Substitutions in a nanobody against a Halomonas transcriptional regulator

The target is a helix-turn-helix transcriptional regulator from Halomonas.

Target sequence: MSPRLLTEKQAAEYTGYRPTTFRQSRWTGQLGGHPAPKSIKIGRAVRYDRAELDAWIERITKLGASK

Starting nanobody (VHH) binder, numbered sequentially: QVQLVESGGGLVQAGGSLRLSCAASGRTDSIATVGWFRQAQGKEREFVATIEWSDGSAYYTNSVKGRFTISRDDATNTVYLQMNSLKPEDTAIYYCAALLKDDDDDDEGRAEFDYWGQGTQVTVSS

Predicted complex (target, then binder):
């Protein structure tokens, strides 16, 4: 069963990145050369809404498919 | 518990170089990431560079790429920021910060850096 709110590790796996690469996107604002997906702060923890990750994937796939 | 002490700030002419140091002490085995942030007068604090404790991977904000290099000395638990080709817009208070590892194996991720140094002033004159 897939959670709606993903941990950093789960979000990295979902998008195909190493966790360290994914983590840095919160500070650089960039992931894979595109604006990074938005994160959610819950207490000390970070979470990623799967819908935001899906929207991010759609955005980068559209740009990459322009050939 | 981690303590961070910055040093190396100062006044330098545009085009010059400075090296900032961040000495980490205490429970340094709990660190996942060390970063440099800066805050210019009247502006929000912004990300400059990070280095991952586990593999040494470094990441930079776009405005400093090619000019700044972050590095780590494992023997002394000191992180450096080598700043070359400095510009007046690099003038700021530079802060060192540490992000701790998660306690569990699922790598949940921490939202905020846990420890901060006091900051060191860098002033670049034209």
């Amino acid at each position: 069963m897939s959670p709606r709110l993903l941990t950093e590790k789960q979000a990295a796996e979902y998008t195909g990145y190493r966790p360290t690469t994914f983590r840095q996107s919160r500070w650089t604002g960039q992931l894979g050369g595109h604006p990074a997906p938005k994160s959610i702060k819950i207490g000390r923890a970070v979470r990623y809404d799967r819908a935001e990750l899906d929207a991010w994937i759609e955005r980068i796939t559209k740009l990459g498919a322009s050939k | 518990q981690v303590q961070l002490v910055e040093s190396g700030g100062g006044l330098v002419q545009a085009g010059g170089s400075l090296r900032l140091s961040c000495a980490a002490s205490g429970r340094t085995d709990s660190i996942a990431t060390v970063g440099w942030f800066r805050q210019a007068q009247g502006k929000e604090r912004e990300f400059v560079a990070t280095i991952e404790w586990s593999d040494g991977s470094a990441y930079y904000t776009n405005s400093v790429k090619g000019r700044f290099t972050i590095s780590r000395d494992d023997a002394t638990n000191t992180v450096y920021l080598q700043m070359n080709s400095l510009k007046p817009e690099d003038t700021a208070i530079y802060y060192c910060a540490a992000l701790l590892k998660d306690d569990d194996d699922d790598d949940e991720g921490r939202a905020e850096f846990d420890y901060w140094g006091q900051g060191t002033q860098v002033t670049v004159s034209s």

All structures and binding effects are computational predictions, with no experimental measurement behind them.

The first trial places A32L in CDR1, and computationally this binder binds comparably to the starting sequence. Alanine only grazes target R23, and leucine does no more despite its size. The neighboring binder residue T33 loses its hydrogen bond to R23 at no evident cost. The starting design remains the parent sequence, the best so far and the base for the next substitution.

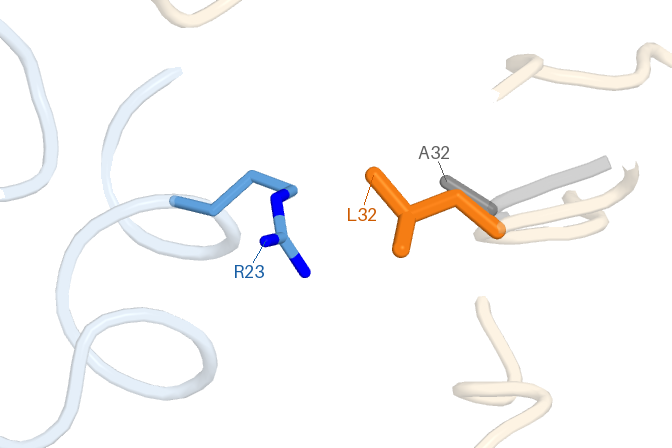
Binder substitution A32L beside target R23, with the old side chain in gray, the new one in orange and the target in blue. The close-ups each come from a single predicted structure, whose polar contacts are dashed; only those that persist from model to model count as bonds in the text.

The R110K substitution in CDR3 is predicted to leave affinity about the same. Binder R110 hydrogen bonds through its backbone to target R26, while its positive charge lies close to that of target R44. Lysine keeps the bond, which needs no particular side chain, and no longer sits close to R44. That separation brings no clear benefit, and R110 stays.

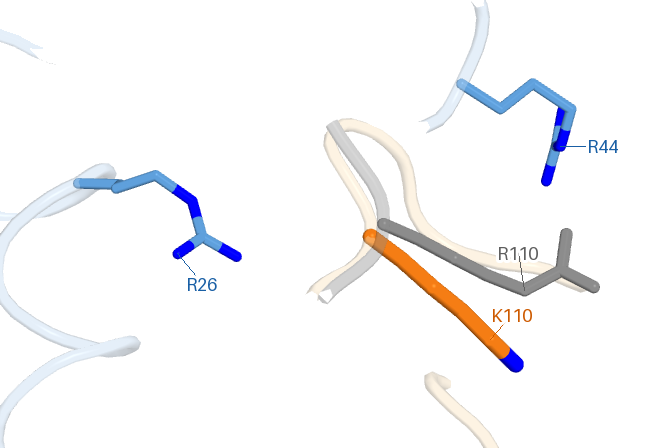
Binder substitution R110K with target R26 and R44.

If A32D is engineered into CDR1, the target is expected to find the binder a looser partner. Alanine lies at the edge of target R23, where a carboxylate might seem a natural match, but the variant has no reliably modelled binding position. No contacts are therefore available to explain the loss, and A32 is retained.

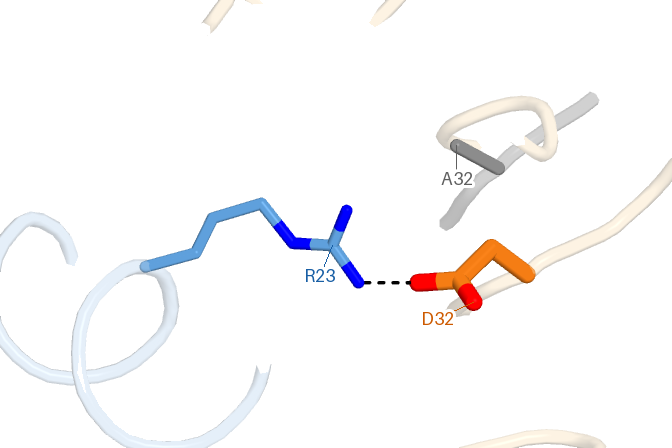
Binder substitution A32D with target R23.

The T33P substitution, also in CDR1, is predicted to leave the binder less able to bind the target. In the parent sequence, T33 hydrogen bonds to target R23 and rests against target W27; the proline variant cannot be placed with confidence. Proline lacks both the hydroxyl and the backbone NH and restricts the chain, any of which could disturb this site. It is not kept.

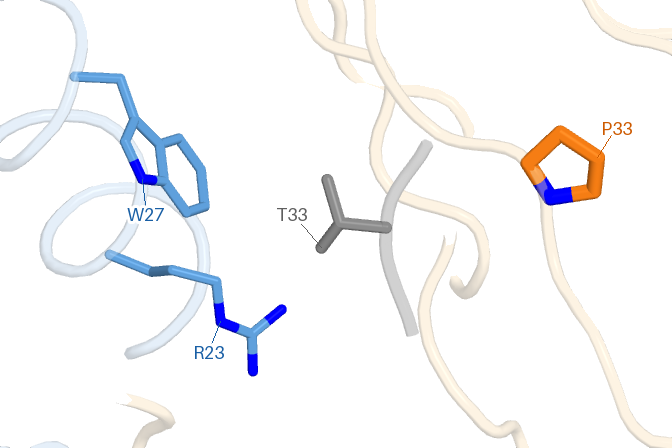
Binder substitution T33P, laid onto the earlier design's pose, with target R23 and W27.

The modelled complex with the CDR3 variant G109M is tighter than that of the parent sequence. Glycine makes a main-chain hydrogen bond with target V46, whereas methionine here lies against target R23, plausibly covering the nonpolar stretch of its side chain. Elsewhere, binder D55 gains a hydrogen bond and close contact with target T20, and binder D103 forms a salt bridge with target R44. Binder T33 loses its hydrogen bond to R23, and binder D107 and E108 lose their main-chain bonds to target K9 and E8, respectively. The gain may thus reflect a wider adjustment of the interface. G109M enters the parent sequence.

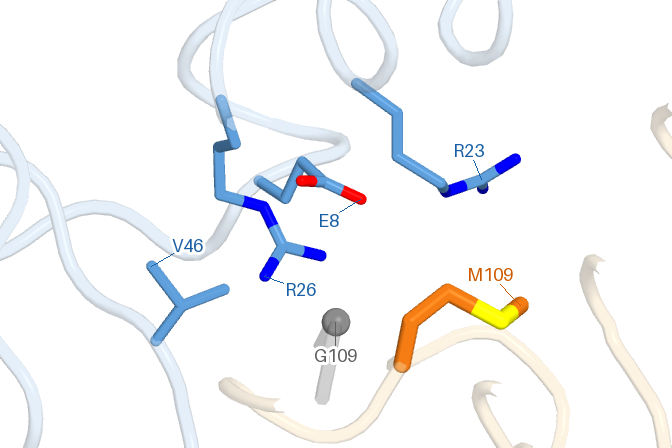
Binder substitution G109M with target E8, R23, R26 and V46.

For the binder carrying D114E in CDR3, predicted association is on par with the parent sequence. Aspartate has no lasting contact with the target, while glutamate, longer by a methylene group, reaches a salt bridge with target R44. The new pairing may add little because binder D103 already engages that arginine. The parent sequence is unchanged.

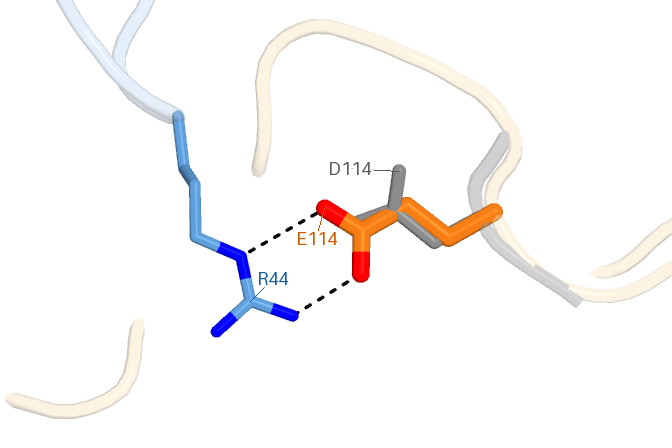
Binder substitution D114E with target R44.

Computationally, the binder carrying F113Y in CDR3 binds far less favorably than the parent sequence. Binder F113 sits against the indole of target W27, and with tyrosine no dependable complex emerges. Since the residues differ only by a hydroxyl, the site probably lacks either room or a hydrogen-bonding partner at the tip of the ring. F113 is retained.

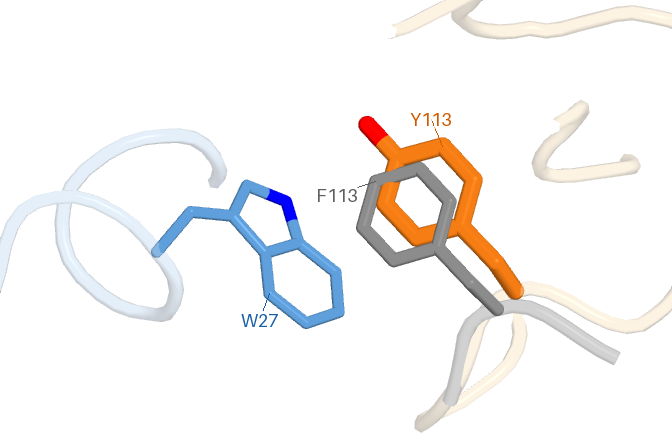
Binder substitution F113Y with target W27.

The E52Y substitution in CDR2 severely compromises predicted affinity. Binder E52 contacts target T20 and forms a salt bridge with target R23, whereas the variant's placement is uncertain. Tyrosine removes the negative charge and adds a bulky ring, so lost charge pairing, crowding or both may be responsible. The substitution is discarded.

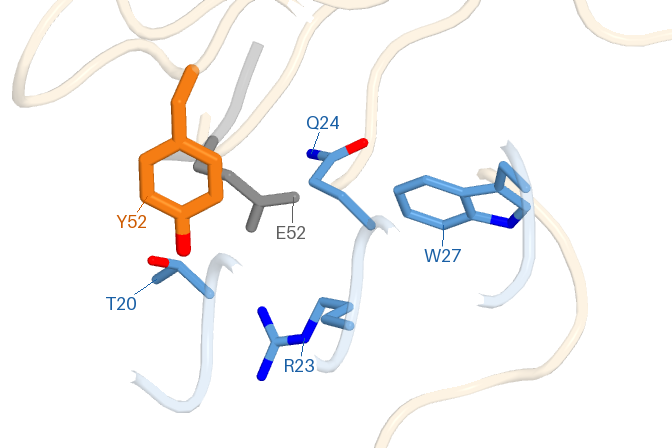
Binder substitution E52Y with target T20, R23, Q24 and W27.

If D55S is introduced into CDR2, the binder is expected to become a looser partner. In the parent sequence, D55 forms a salt bridge with target R18 and both touches and hydrogen bonds to target T20. The short, neutral serine holds none of these contacts, which likely contributes to the decline. Binder T33 also loses its contact with target W27, and binder T50 its hydrogen bond to that residue. Binder E108 leaves target R47 for hydrogen bonds with target T7 and the K9 backbone, coming near the like charge of target E8. D55 stays.

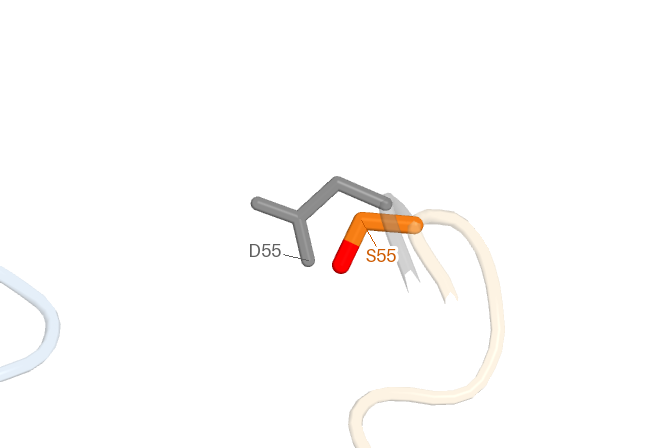
Binder substitution D55S, with the old binder laid onto the new pose and no target residue near enough to draw.

The D55Y substitution is predicted to leave the binder less able to bind the target. Tyrosine makes no persistent contact in place of those with target R18 and T20. Binder Y59 now engages T20 and binder E108 bonds to target T7, but the same links to target W27 and R47 are lost as with serine. A hydroxyl, on either a small or a large side chain, appears unable to replace the carboxylate, and D55 is again retained.

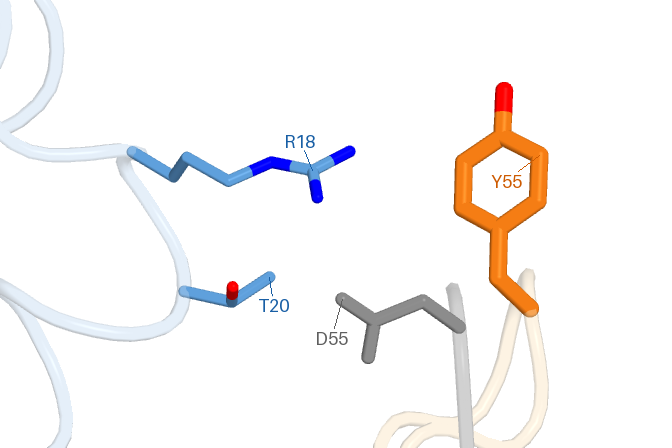
Binder substitution D55Y with target R18 and T20.

The modelled complex with the CDR3 variant D103E is about as tight as that of the parent sequence. Binder D103 forms a salt bridge with target R44, while glutamate keeps the charge but settles on no target residue. This particular bridge therefore seems to contribute little. The substitution is not carried forward.

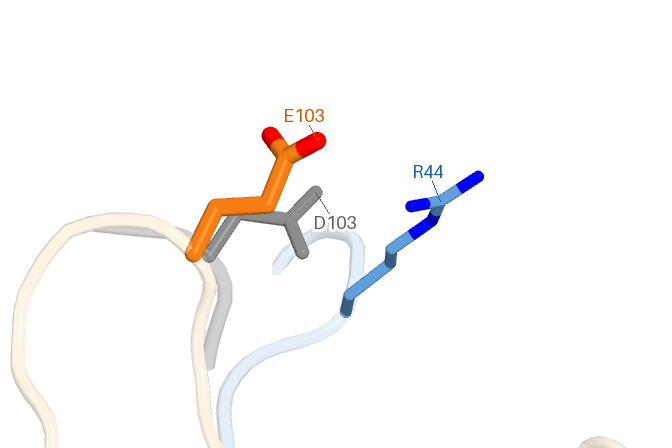
Binder substitution D103E with target R44.

For the binder carrying K101A in CDR3, predicted association is favored over the parent sequence. Neither lysine nor alanine contacts the target consistently, so the effect appears indirect. Binder L99 gains contact with target R23, binder M109 with target E8, and binder D102 forms a salt bridge with target R44. Removing a positive charge may ease the approach to this arginine-rich surface, or the smaller side chain may let the loop settle. K101A joins G109M in the parent sequence.

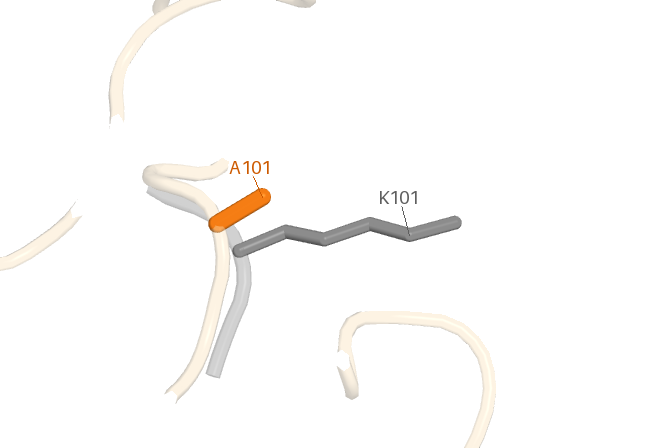
Binder substitution K101A, with no target residue near enough to draw.

The next trial applies A32L to this parent sequence, and computationally the variant binds far less favorably. Binder A32 now has no stable target contact, and the leucine variant yields no trustworthy arrangement, so contacts do not explain the drop. The same substitution is neutral in the starting design, which suggests that the binder with G109M and K101A has less room for bulk here. A32 stays.

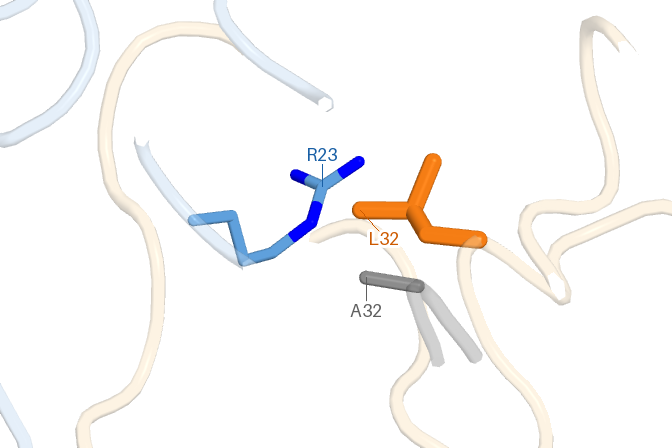
Binder substitution A32L with target R23.

The D114E substitution, applied to the current parent sequence, boosts predicted affinity. As before, aspartate has no regular partner on the target and glutamate forms a salt bridge with target R44. The only sequence difference from the earlier, neutral trial is K101A, so the benefit appears to depend on that change. Perhaps the lysine competes for the carboxylate or holds the loop differently, although the contacts do not settle this. D114E is carried forward.

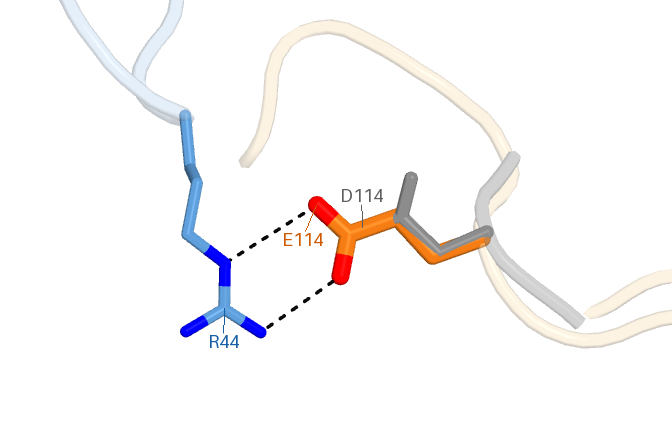
Binder substitution D114E with target R44.

If M109P is built into CDR3, the target is expected to find the binder a looser partner. Methionine now lies against target E8 and R23 and also makes a main-chain hydrogen bond with target V46. Proline keeps the packing but loses the bond, plausibly because it has no backbone NH to donate. Contacts of binder T33, L99 and E108 with target W27, R23 and R47, respectively, also disappear. T33 bonds to R23 instead and E108 engages target T7, apparently without making up the difference. M109 is retained.

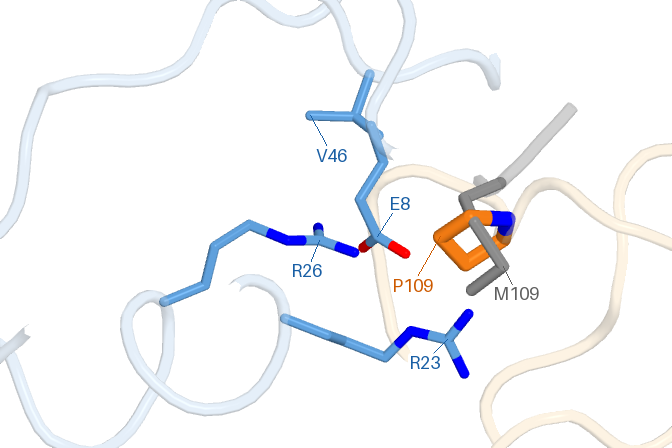
Binder substitution M109P with target E8, R23, R26 and V46.

The D107E substitution in CDR3 is predicted to leave the binder about as able to bind the target. Both acids form a salt bridge with target K9, and the longer glutamate also leans against that lysine. Charge seems to matter more than length here, and the parent sequence is unchanged.

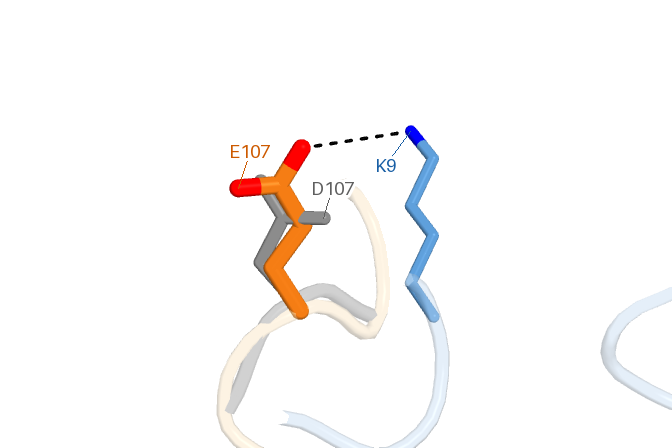
Binder substitution D107E with target K9.

The modelled complex with the CDR2 variant D55I is far less tight than that of the parent sequence. Isoleucine only brushes target T20 and cannot reproduce aspartate's hydrogen bond to it or the salt bridge with target R18. Binder L99, E108 and M109 lose contacts with target R23, R47 and E8, respectively, while new hydrogen bonds join binder T50 to target Q24, and E108 to target T7 and the E8 backbone. A branched, nonpolar side chain seems especially ill suited to this polar site, and the substitution is discarded.

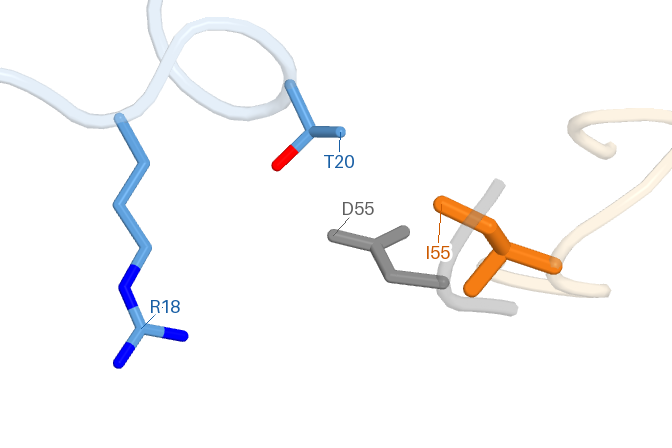
Binder substitution D55I with target R18 and T20.

The best design overall carries K101A, G109M and D114E. It is predicted to bind far better than the starting nanobody, and its interface is modelled with confidence.

Final sequence: QVQLVESGGGLVQAGGSLRLSCAASGRTDSIATVGWFRQAQGKEREFVATIEWSDGSAYYTNSVKGRFTISRDDATNTVYLQMNSLKPEDTAIYYCAALLADDDDDDEMRAEFEYWGQGTQVTVSS

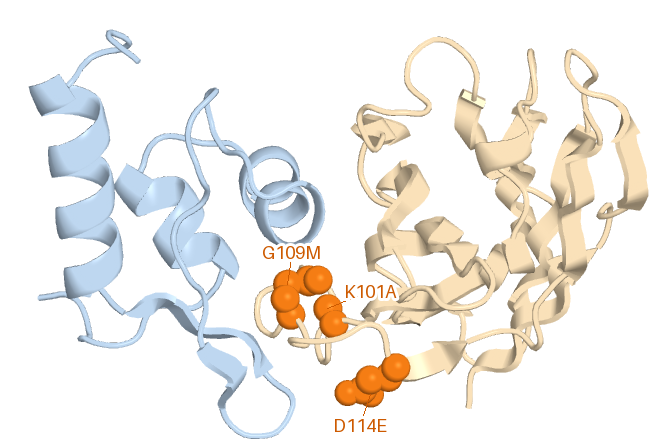
The whole final complex, with the target in pale blue, the binder in pale orange and the side chains that differ from the start as orange spheres.

The predictions favor a binder that surrounds target W27 with largely nonpolar surfaces and meets the nearby basic residues with acids. Binder T33, F47, T50, L99 and F113 enclose W27, with phenylalanine strongly preferred to tyrosine at 113. Binder E52, D55, D107, E108, E112 and E114 pair with target R23, R18, K9, R47, K41 and R44, respectively. Among the acids tested, E52 and D55 have the strongest support, position 107 accepts either acid, and glutamate helps at 114 once alanine replaces lysine at 101. Binder position 109 favors methionine, which reaches target E8 and R23 while allowing a main-chain bond to target V46.

The predictions disfavor proline at binder positions 33 and 109, the uncharged replacements tried at 52 and 55, and aspartate or, in the improved binder, leucine at 32. They also favor judging each substitution in its current sequence, since a new salt bridge does not by itself ensure a gain, and a neutral change can become helpful or harmful after other positions change.